# A Minibinder on the Helices and Acidic Loop of a SixA Phosphatase

The surface covered by the binder consisted of two short helical stretches and the aspartate-rich loop between them. It belonged to a SixA phosphatase family protein from Nocardioides pantholopis, and the binder was a helical miniprotein of 84 residues. All structures and binding outcomes described here came from computation, not from measurement.

Target sequence: MSVRSRLLILMRHATAQPSGASDLERRLTPAGTADAVATGSWLAERTPAPDRALVSAAVRTTQTWEALAEGAGWDADLATYDEGLYTAGAETVLDLLRGLDPATGTVLVLGHNPTIAELAQRLDDGDGDDEAANAMALGYPPAATTVFAVSGEWADLGDTGGRVVAHHAPAR

Starting binder sequence: SSREFREGLTPEEKEEYKRVKREFYKIIREILALPPEEHYAALARLKEIYERTGNPIERVIFKSYYKALKEHLDEERRREEEQQ

Structure prediction before any mutation:
Amino acid sequence: MSVRSRLLILMRHATAQPSGASDLERRLTPAGTADAVATGSWLAERTPAPDRALVSAAVRTTQTWEALAEGAGWDADLATYDEGLYTAGAETVLDLLRGLDPATGTVLVLGHNPTIAELAQRLDDGDGDDEAANAMALGYPPAATTVFAVSGEWADLGDTGGRVVAHHAPAR
Amino acid sequence: SSREFREGLTPEEKEEYKRVKREFYKIIREILALPPEEHYAALARLKEIYERTGNPIERVIFKSYYKALKEHLDEERRREEEQQ
């Protein structure tokens, strides 16, 4: 890998059932699970396995990560599950990312809208792939995933942004 | 290409580019929040506003977003027709 390569992967959980025992306990649909597996395979062709995977502790985000890791051939135990990410706003997620060890290379954040969509839009520095940026404006559906090449240090994220390298969303 | 266009901008123009891009993002989201039967009328109105802009930053960004939104709407219509 090139020196000081920093990748941020932002992902919204895959399609979940409209209800469960509680909102926290809503599970993925079978189609959502399949989408997460396919997204994992897509990521593995484009990024190394993350050094850190920061995953909301909701059932649907946990299940999305497990399916994605299976599709990517990544170790599912890479994830840290964080209850705070269930309700976090974009600034809270940025604060977590700013606190990363400066040597961290690839980080995945798996969470919920509107936060993930807002963060993806905010971090887009305008210098990346136009087709990916346009797709993000059209929507951030379940399992949508954006890969950023971070332009500066993690500590400066938000003041600096990233170049959108790739973006994926299920065709449904 | 829009990358070549961006590379020719001054730092102040790059900031304007980002600001205009964020405004178009909001416009696209507002259009998509309308009832589906209003989408093409809103798209036509967007074109009427921006196709004759004298601002080269607006022109480049409009062309990119207009194409993407139109393709998105055409694909949605095609899928709906196939389901009927």

At the outset, the binder's Ser2, Arg6, Lys18 and Lys21 faced the acidic region from target Asp124 to Asp130. Tyr25, Ile28 and Leu32 on the binder's second helix, with several residues of its fourth, lay against target Gln121 and the helical stretch from Asn134 to Leu138. Each round applied one or more swaps to the running best and was judged against it.

## The second helix and the acidic loop

Round 1 changed binder Tyr25 to Phe, and predicted binding was much weaker. The tyrosine had rested against target Gln121, Met136 and Ala137, whereas the variant could not be placed reliably. Phenylalanine keeps the ring and lacks only the hydroxyl, which suggested that this group mattered, although the starting contacts did not show why.

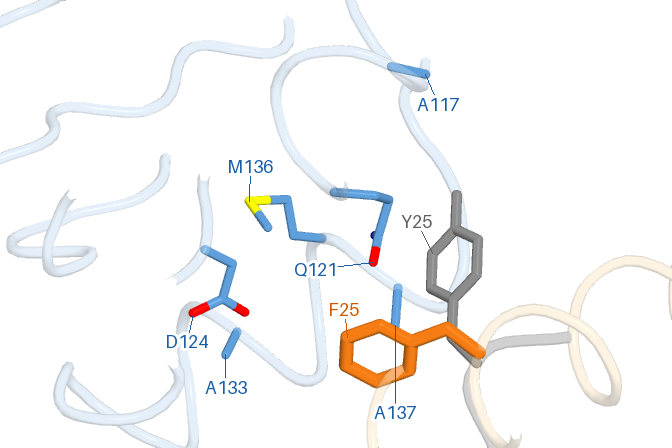
Binder Tyr25 to Phe near target Gln121, Met136 and Ala137, with the old side chain gray, the new one orange and target residues blue. Throughout, dashed lines are the polar contacts of just the one model drawn; only those that persist from model to model count as bonds in the text.

Round 2 combined Lys21 to His, Arg22 to Lys and Val60 to His, and computed binding went up. Position 21 traded a salt bridge with target Asp124 for a hydrogen bond to Asp130. Lys22 bonded to the backbone of target Gln121 and Asp124, where arginine had made no lasting contact, and His60 came just within reach of Asp130. Hydrogen-bond donors plausibly suited this oxygen-rich surface, but no swap could be credited alone. All three were carried forward.

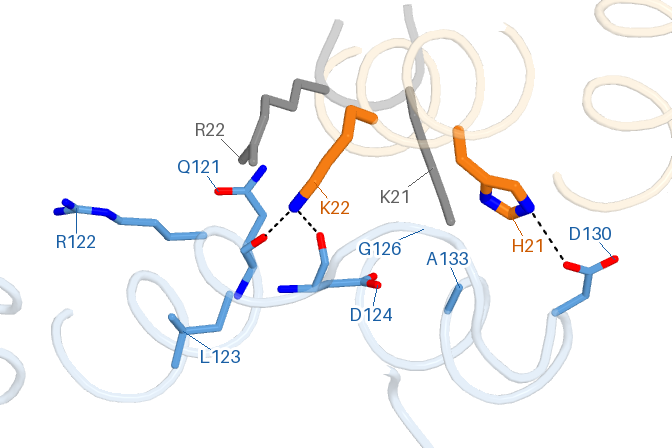
Lys21 to His and Arg22 to Lys, near target Gln121, Asp124 and Asp130.

In round 3, Lys14 to Arg was predicted to stabilize the complex. The lysine had no persistent partner, while the arginine formed a salt bridge with target Asp127. Its longer reach and broad guanidinium group probably made the carboxylate easier to engage. Arg14 joined the running best.

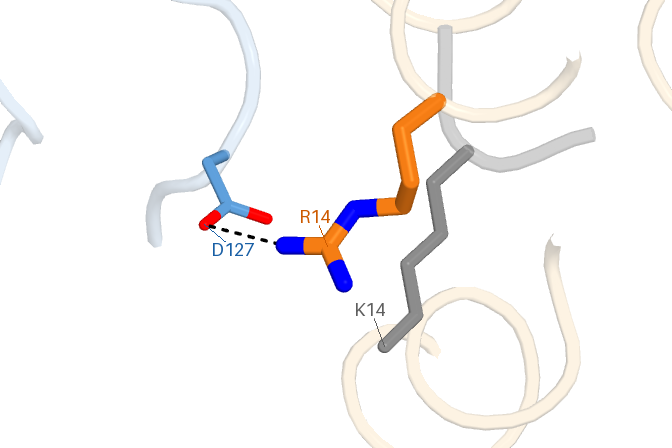
Lys14 to Arg, beside target Asp127.

## The groups around target Ala137 and Gln121

Round 4 swapped binder Ile28 to Asn, and predicted binding was stronger. Isoleucine had simply leaned on target Ala137; asparagine kept that contact and added a hydrogen bond to the alanine's backbone. Binder Phe24 also settled onto target Ala133 and Ala137, while binder Arg29 lost its contacts with Ala137. A small amide apparently suited this spot because it could both pack and satisfy a backbone group. This design became the running best.

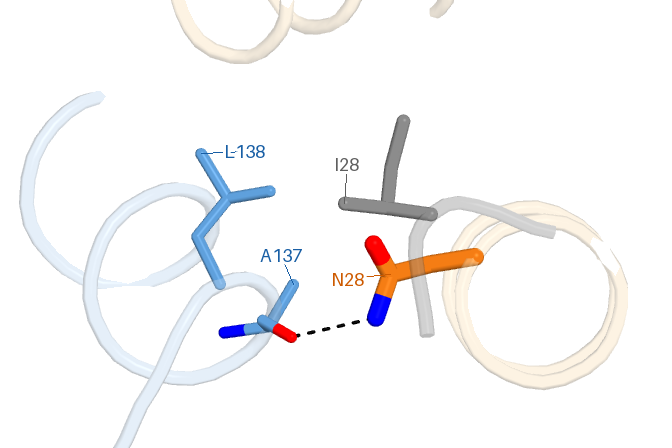
Ile28 to Asn, next to target Ala137 and Leu138.

Round 5 brought together Tyr25 to Phe, Leu32 to Val and Arg79 to Lys, and computed binding fell sharply. No dependable binding arrangement emerged. Binder Leu32 and Arg79 had only grazed the target, but Tyr25 by now had a hydrogen bond to target Asp124, making its lost hydroxyl the likeliest cause.

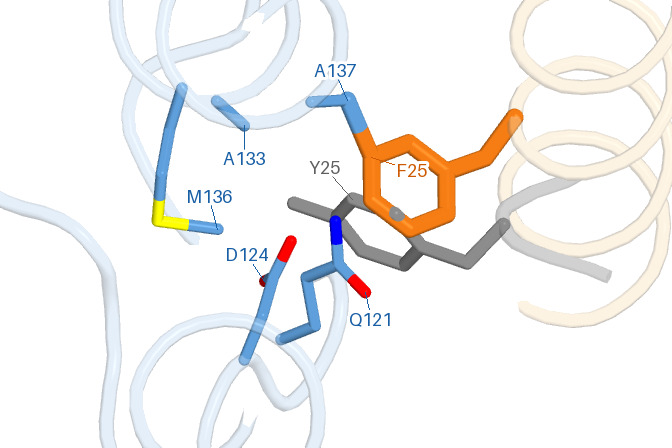
Tyr25 to Phe, among target Gln121, Asp124 and Ala137.

Arg3 to Glu, Lys18 to Arg and Asn28 to Ile, made in round 6, were predicted to destabilize the complex greatly. Position 3 stayed clear of the target, and Arg18 gained a salt bridge with target Asp127. Ile28, however, gave up the backbone hydrogen bond to target Ala137. That loss agreed with round 4, though added negative charge on a binder facing an acidic surface may also have contributed.

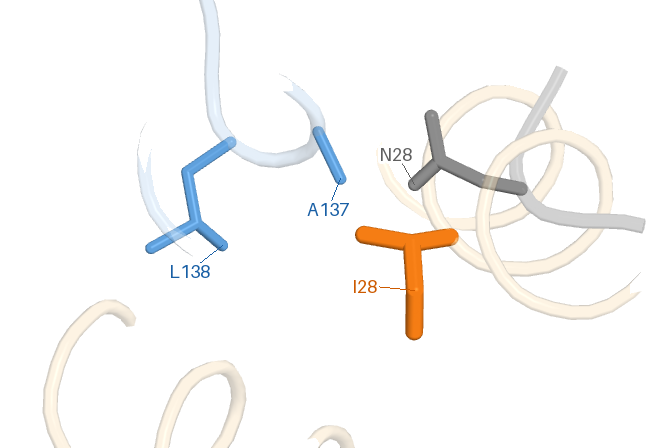
Asn28 to Ile, next to target Ala137 and Leu138.

Round 7 made the single swap Tyr25 to Phe, and predicted binding was far weaker. The position of the binder again became uncertain. With nothing else changed, the result pointed to the hydroxyl, whose bond to target Asp124 may have anchored the ring between Gln121 and Ala137.

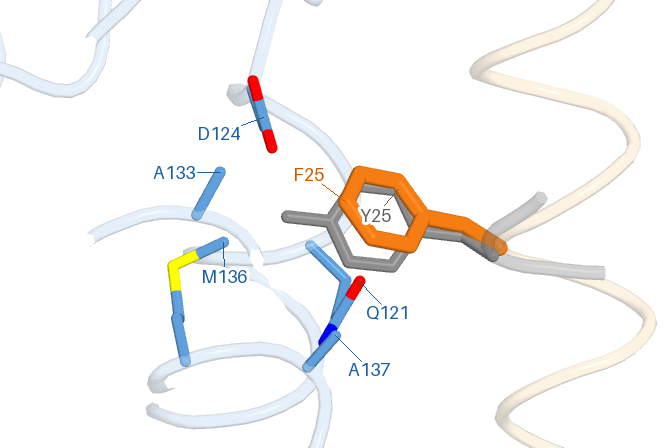
Tyr25 to Phe, with target Gln121, Asp124, Met136 and Ala137.

With Arg29 to Gln in round 8, computed binding dropped steeply. The arginine had hydrogen-bonded to target Gln121, whereas glutamine only brushed Gln121 and Ala137. Binder His21, Phe24 and His60 each lost a contact too. Polarity alone was evidently insufficient, perhaps because the site needed arginine's length or charge.

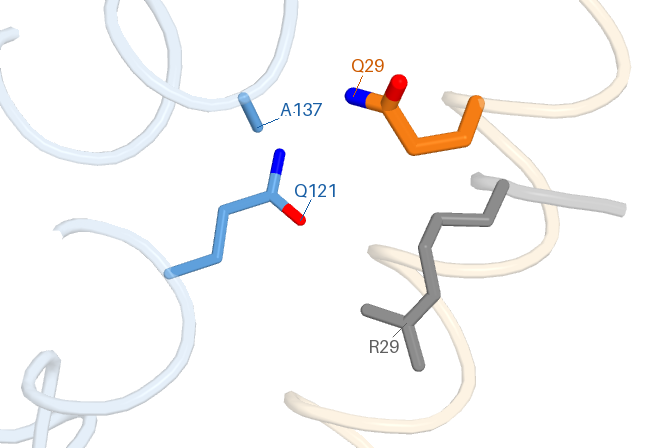
Arg29 to Gln, near target Gln121 and Ala137.

## The loop tip and the flanks of the site

Round 9 changed binder Arg6 to Ser, a swap predicted to destabilize the complex severely. Arg6 had lain against target Asp127, formed a salt bridge with it, and bonded to the backbone of Asp127 and Gly128. The variant had no well-defined placement. A short, neutral serine presumably could not replace that combined hold on the loop.

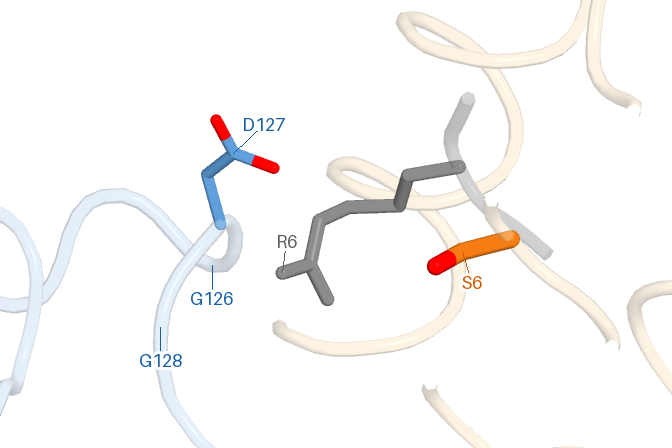
Arg6 to Ser, by target Gly126, Asp127 and Gly128.

Round 10 joined Asn28 to Ile, Leu32 to Val and Arg77 to Lys, and predicted binding was much weaker. Val32 remained at the margin of target Leu138, and position 77 had no steady contact in either form. Ile28 still touched target Ala137, but the hydrogen bond disappeared, as did binder Phe24's packing. The loss of Asn28 was the most plausible cause, though it was not isolated here.

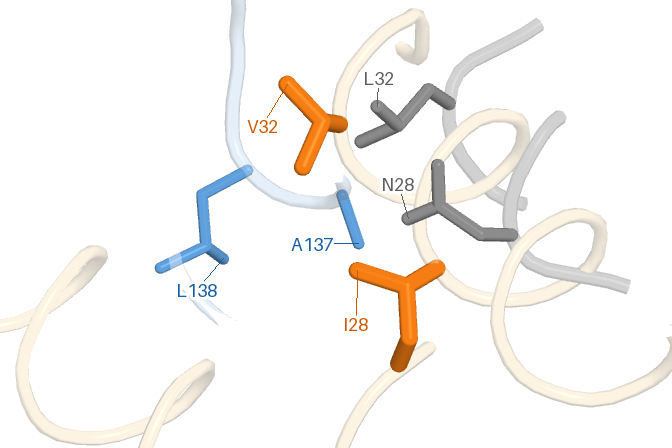
Asn28 to Ile and Leu32 to Val, beside target Ala137 and Leu138.

In round 11, the swaps were Lys18 to Arg, Tyr25 to Phe and Arg79 to Lys, and computed binding went down heavily. The binder found no convincing position. Lys18 and Arg79 had only skimmed target Asp125 and Arg172, respectively. Since Phe25 alone had produced the same result, little could be learned about the other two swaps.

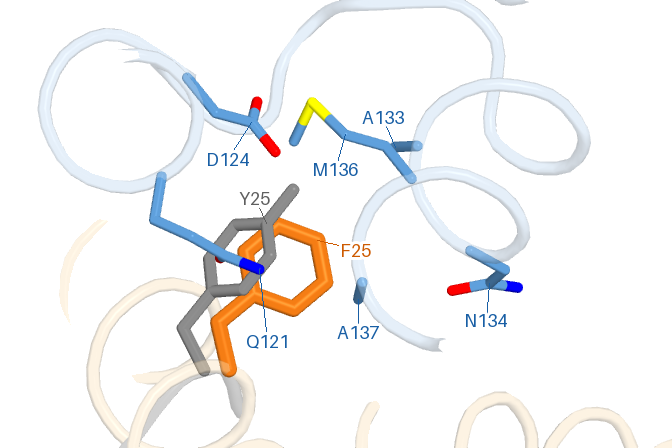
Tyr25 to Phe, near target Gln121, Asp124, Asn134 and Ala137.

Round 12 replaced binder Lys22 with Gln, and predicted binding was weaker. The lysine's hydrogen bond to the backbone of target Arg122 gave way to bonds with the backbone of Gln121 and Asp124, while binder His60 and Ser64 lost contact with target Asp130. Positive charge may have helped near the end of a target helix and an acidic loop. Charge was probably not the whole story, since arginine had found no steady partner here in the starting design.

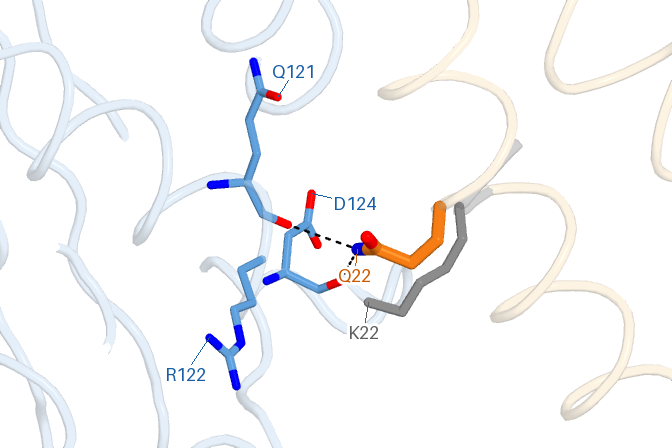
Lys22 to Gln, facing target Gln121, Arg122 and Asp124.

Round 13 introduced Arg6 to His, Lys18 to Asn and Leu69 to Trp, which together were predicted to destabilize the complex greatly. The binder moved to a different position, with His6 just touching target Asp77, Trp69 lying on target Pro30, and Asn18 lacking a partner. Losing Arg6 could have released the loop, as round 9 suggested, but the bulky tryptophan might also have displaced the binder.

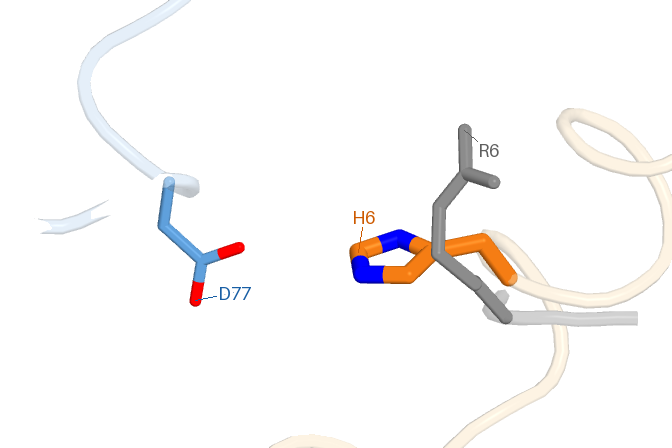
Arg6 to His near target Asp77, with the old binder laid onto the new pose.

After Arg29 to Tyr in round 14, computed binding went far down. The hydrogen bond to target Gln121 vanished, and tyrosine made no lasting contact in its place. Binder His60 and Ser64 also let go of target Asp130. A rigid, neutral ring apparently could not present a donor where the flexible arginine had.

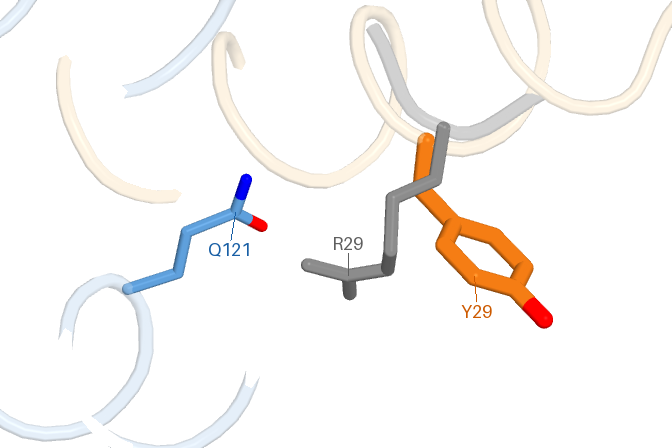
Arg29 to Tyr, near target Gln121.

## The fourth and second helices against the target

Round 15 swapped binder Ala68 to Met, and predicted binding was much weaker. Methionine kept alanine's contact with target Asn134 and extended to Leu138, but binder Ser64 lost its packing on Asp130 and its backbone hydrogen bond with Asn134. The larger side chain may have wedged the helices apart where they needed to approach closely.

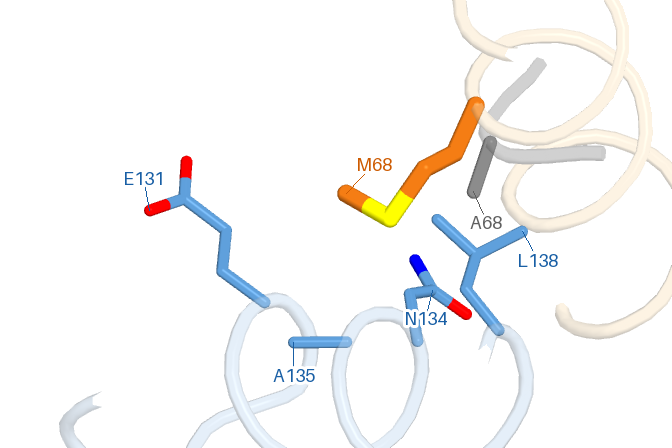
Ala68 to Met, by target Asn134, Ala135 and Leu138.

Leu69 to His, in round 16, sent computed binding steeply down. Histidine pressed on target Leu138, which leucine had only brushed. Some contacts appeared elsewhere, but binder Arg29 and His60 lost their hydrogen bonds to target Gln121 and Asp130. A polar ring was probably a poor neighbor for Leu138 and may have shifted the binder.

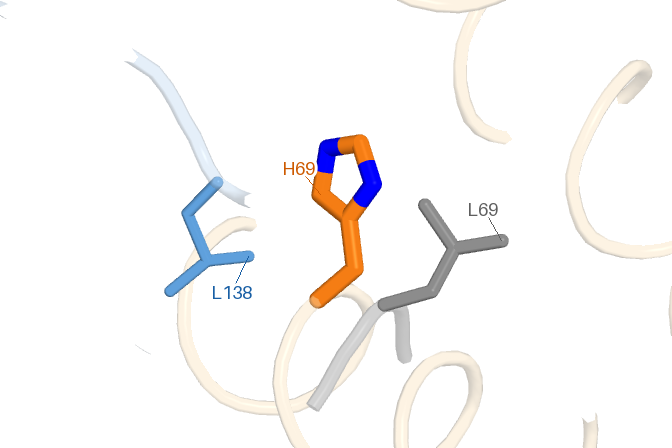
Leu69 to His, beside target Leu138.

Round 17 changed Arg29 to Leu and was predicted to destabilize the complex by a large margin. Leucine scarcely reached target Gln121 and could not hydrogen-bond to it. New packing by binder Tyr65 and Leu69 on target Leu138 did not compensate. Like glutamine and tyrosine, leucine lacked the long, charged donor that this position seemed to need.

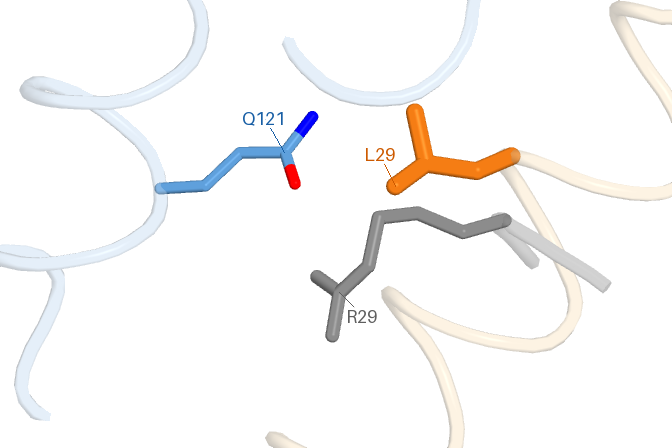
Arg29 to Leu, near target Gln121.

Round 18 combined His21 to Lys, His60 to Asp and Tyr65 to Phe, and predicted binding was far weaker. The complex had no trustworthy geometry. His21 had rested on target Asp124 and Gly126, His60 had hydrogen-bonded to Asp130, and Tyr65 had lightly touched Asn134 and Leu138. Repulsion between binder Asp60 and target Asp130 was a reasonable explanation, but the three effects could not be separated.

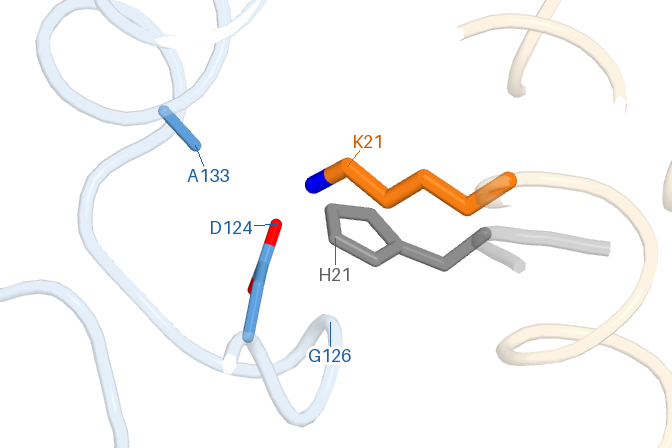
His21 to Lys, near target Asp124, Gly126 and Ala133.

## The interface as a whole

The best design overall came from round 4 and carried Lys14 to Arg, Lys21 to His, Arg22 to Lys, Ile28 to Asn and Val60 to His. Its predicted binding was far stronger than that of the starting design, and its interface was modelled with confidence. Arg14's salt bridge, seen in round 3, was no longer among the steady contacts.

Final binder sequence: SSREFREGLTPEEREEYKRVHKEFYKINREILALPPEEHYAALARLKEIYERTGNPIERHIFKSYYKALKEHLDEERRREEEQQ

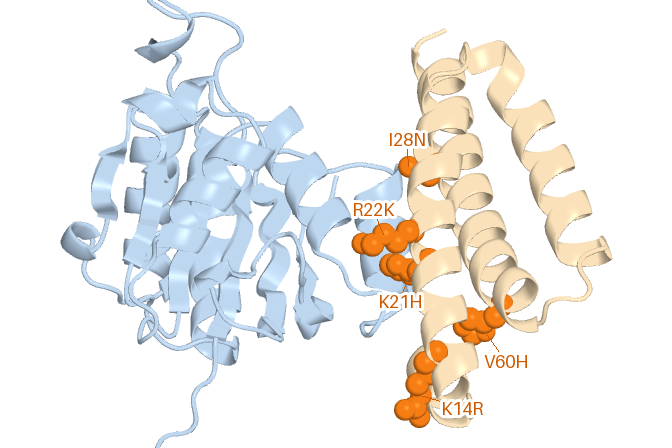
The final complex, with the target pale blue, the binder pale orange and the side chains that differ from the start as orange spheres.

The predictions favored hydrogen-bond donors of the right reach at four binder positions: Arg6 on target Asp127 and the loop backbone, Tyr25 with its hydroxyl on Asp124, Asn28 on the backbone of Ala137, and Arg29 on Gln121. They also preferred arginine to lysine at 14 and lysine to glutamine at 22. Histidines at 21 and 60 suited the acidic region, although they were only tested alongside other swaps.

Against target Asn134 and Leu138, the predictions favored a small side chain at binder position 68 and leucine over histidine at 69. They argued against removing the tyrosine hydroxyl, replacing the arginines at 6 and 29 with neutral residues, adding bulk at 68 and, less certainly, placing an acid opposite target Asp130. Added contacts were of little predicted value when they came at the cost of these hydrogen bonds.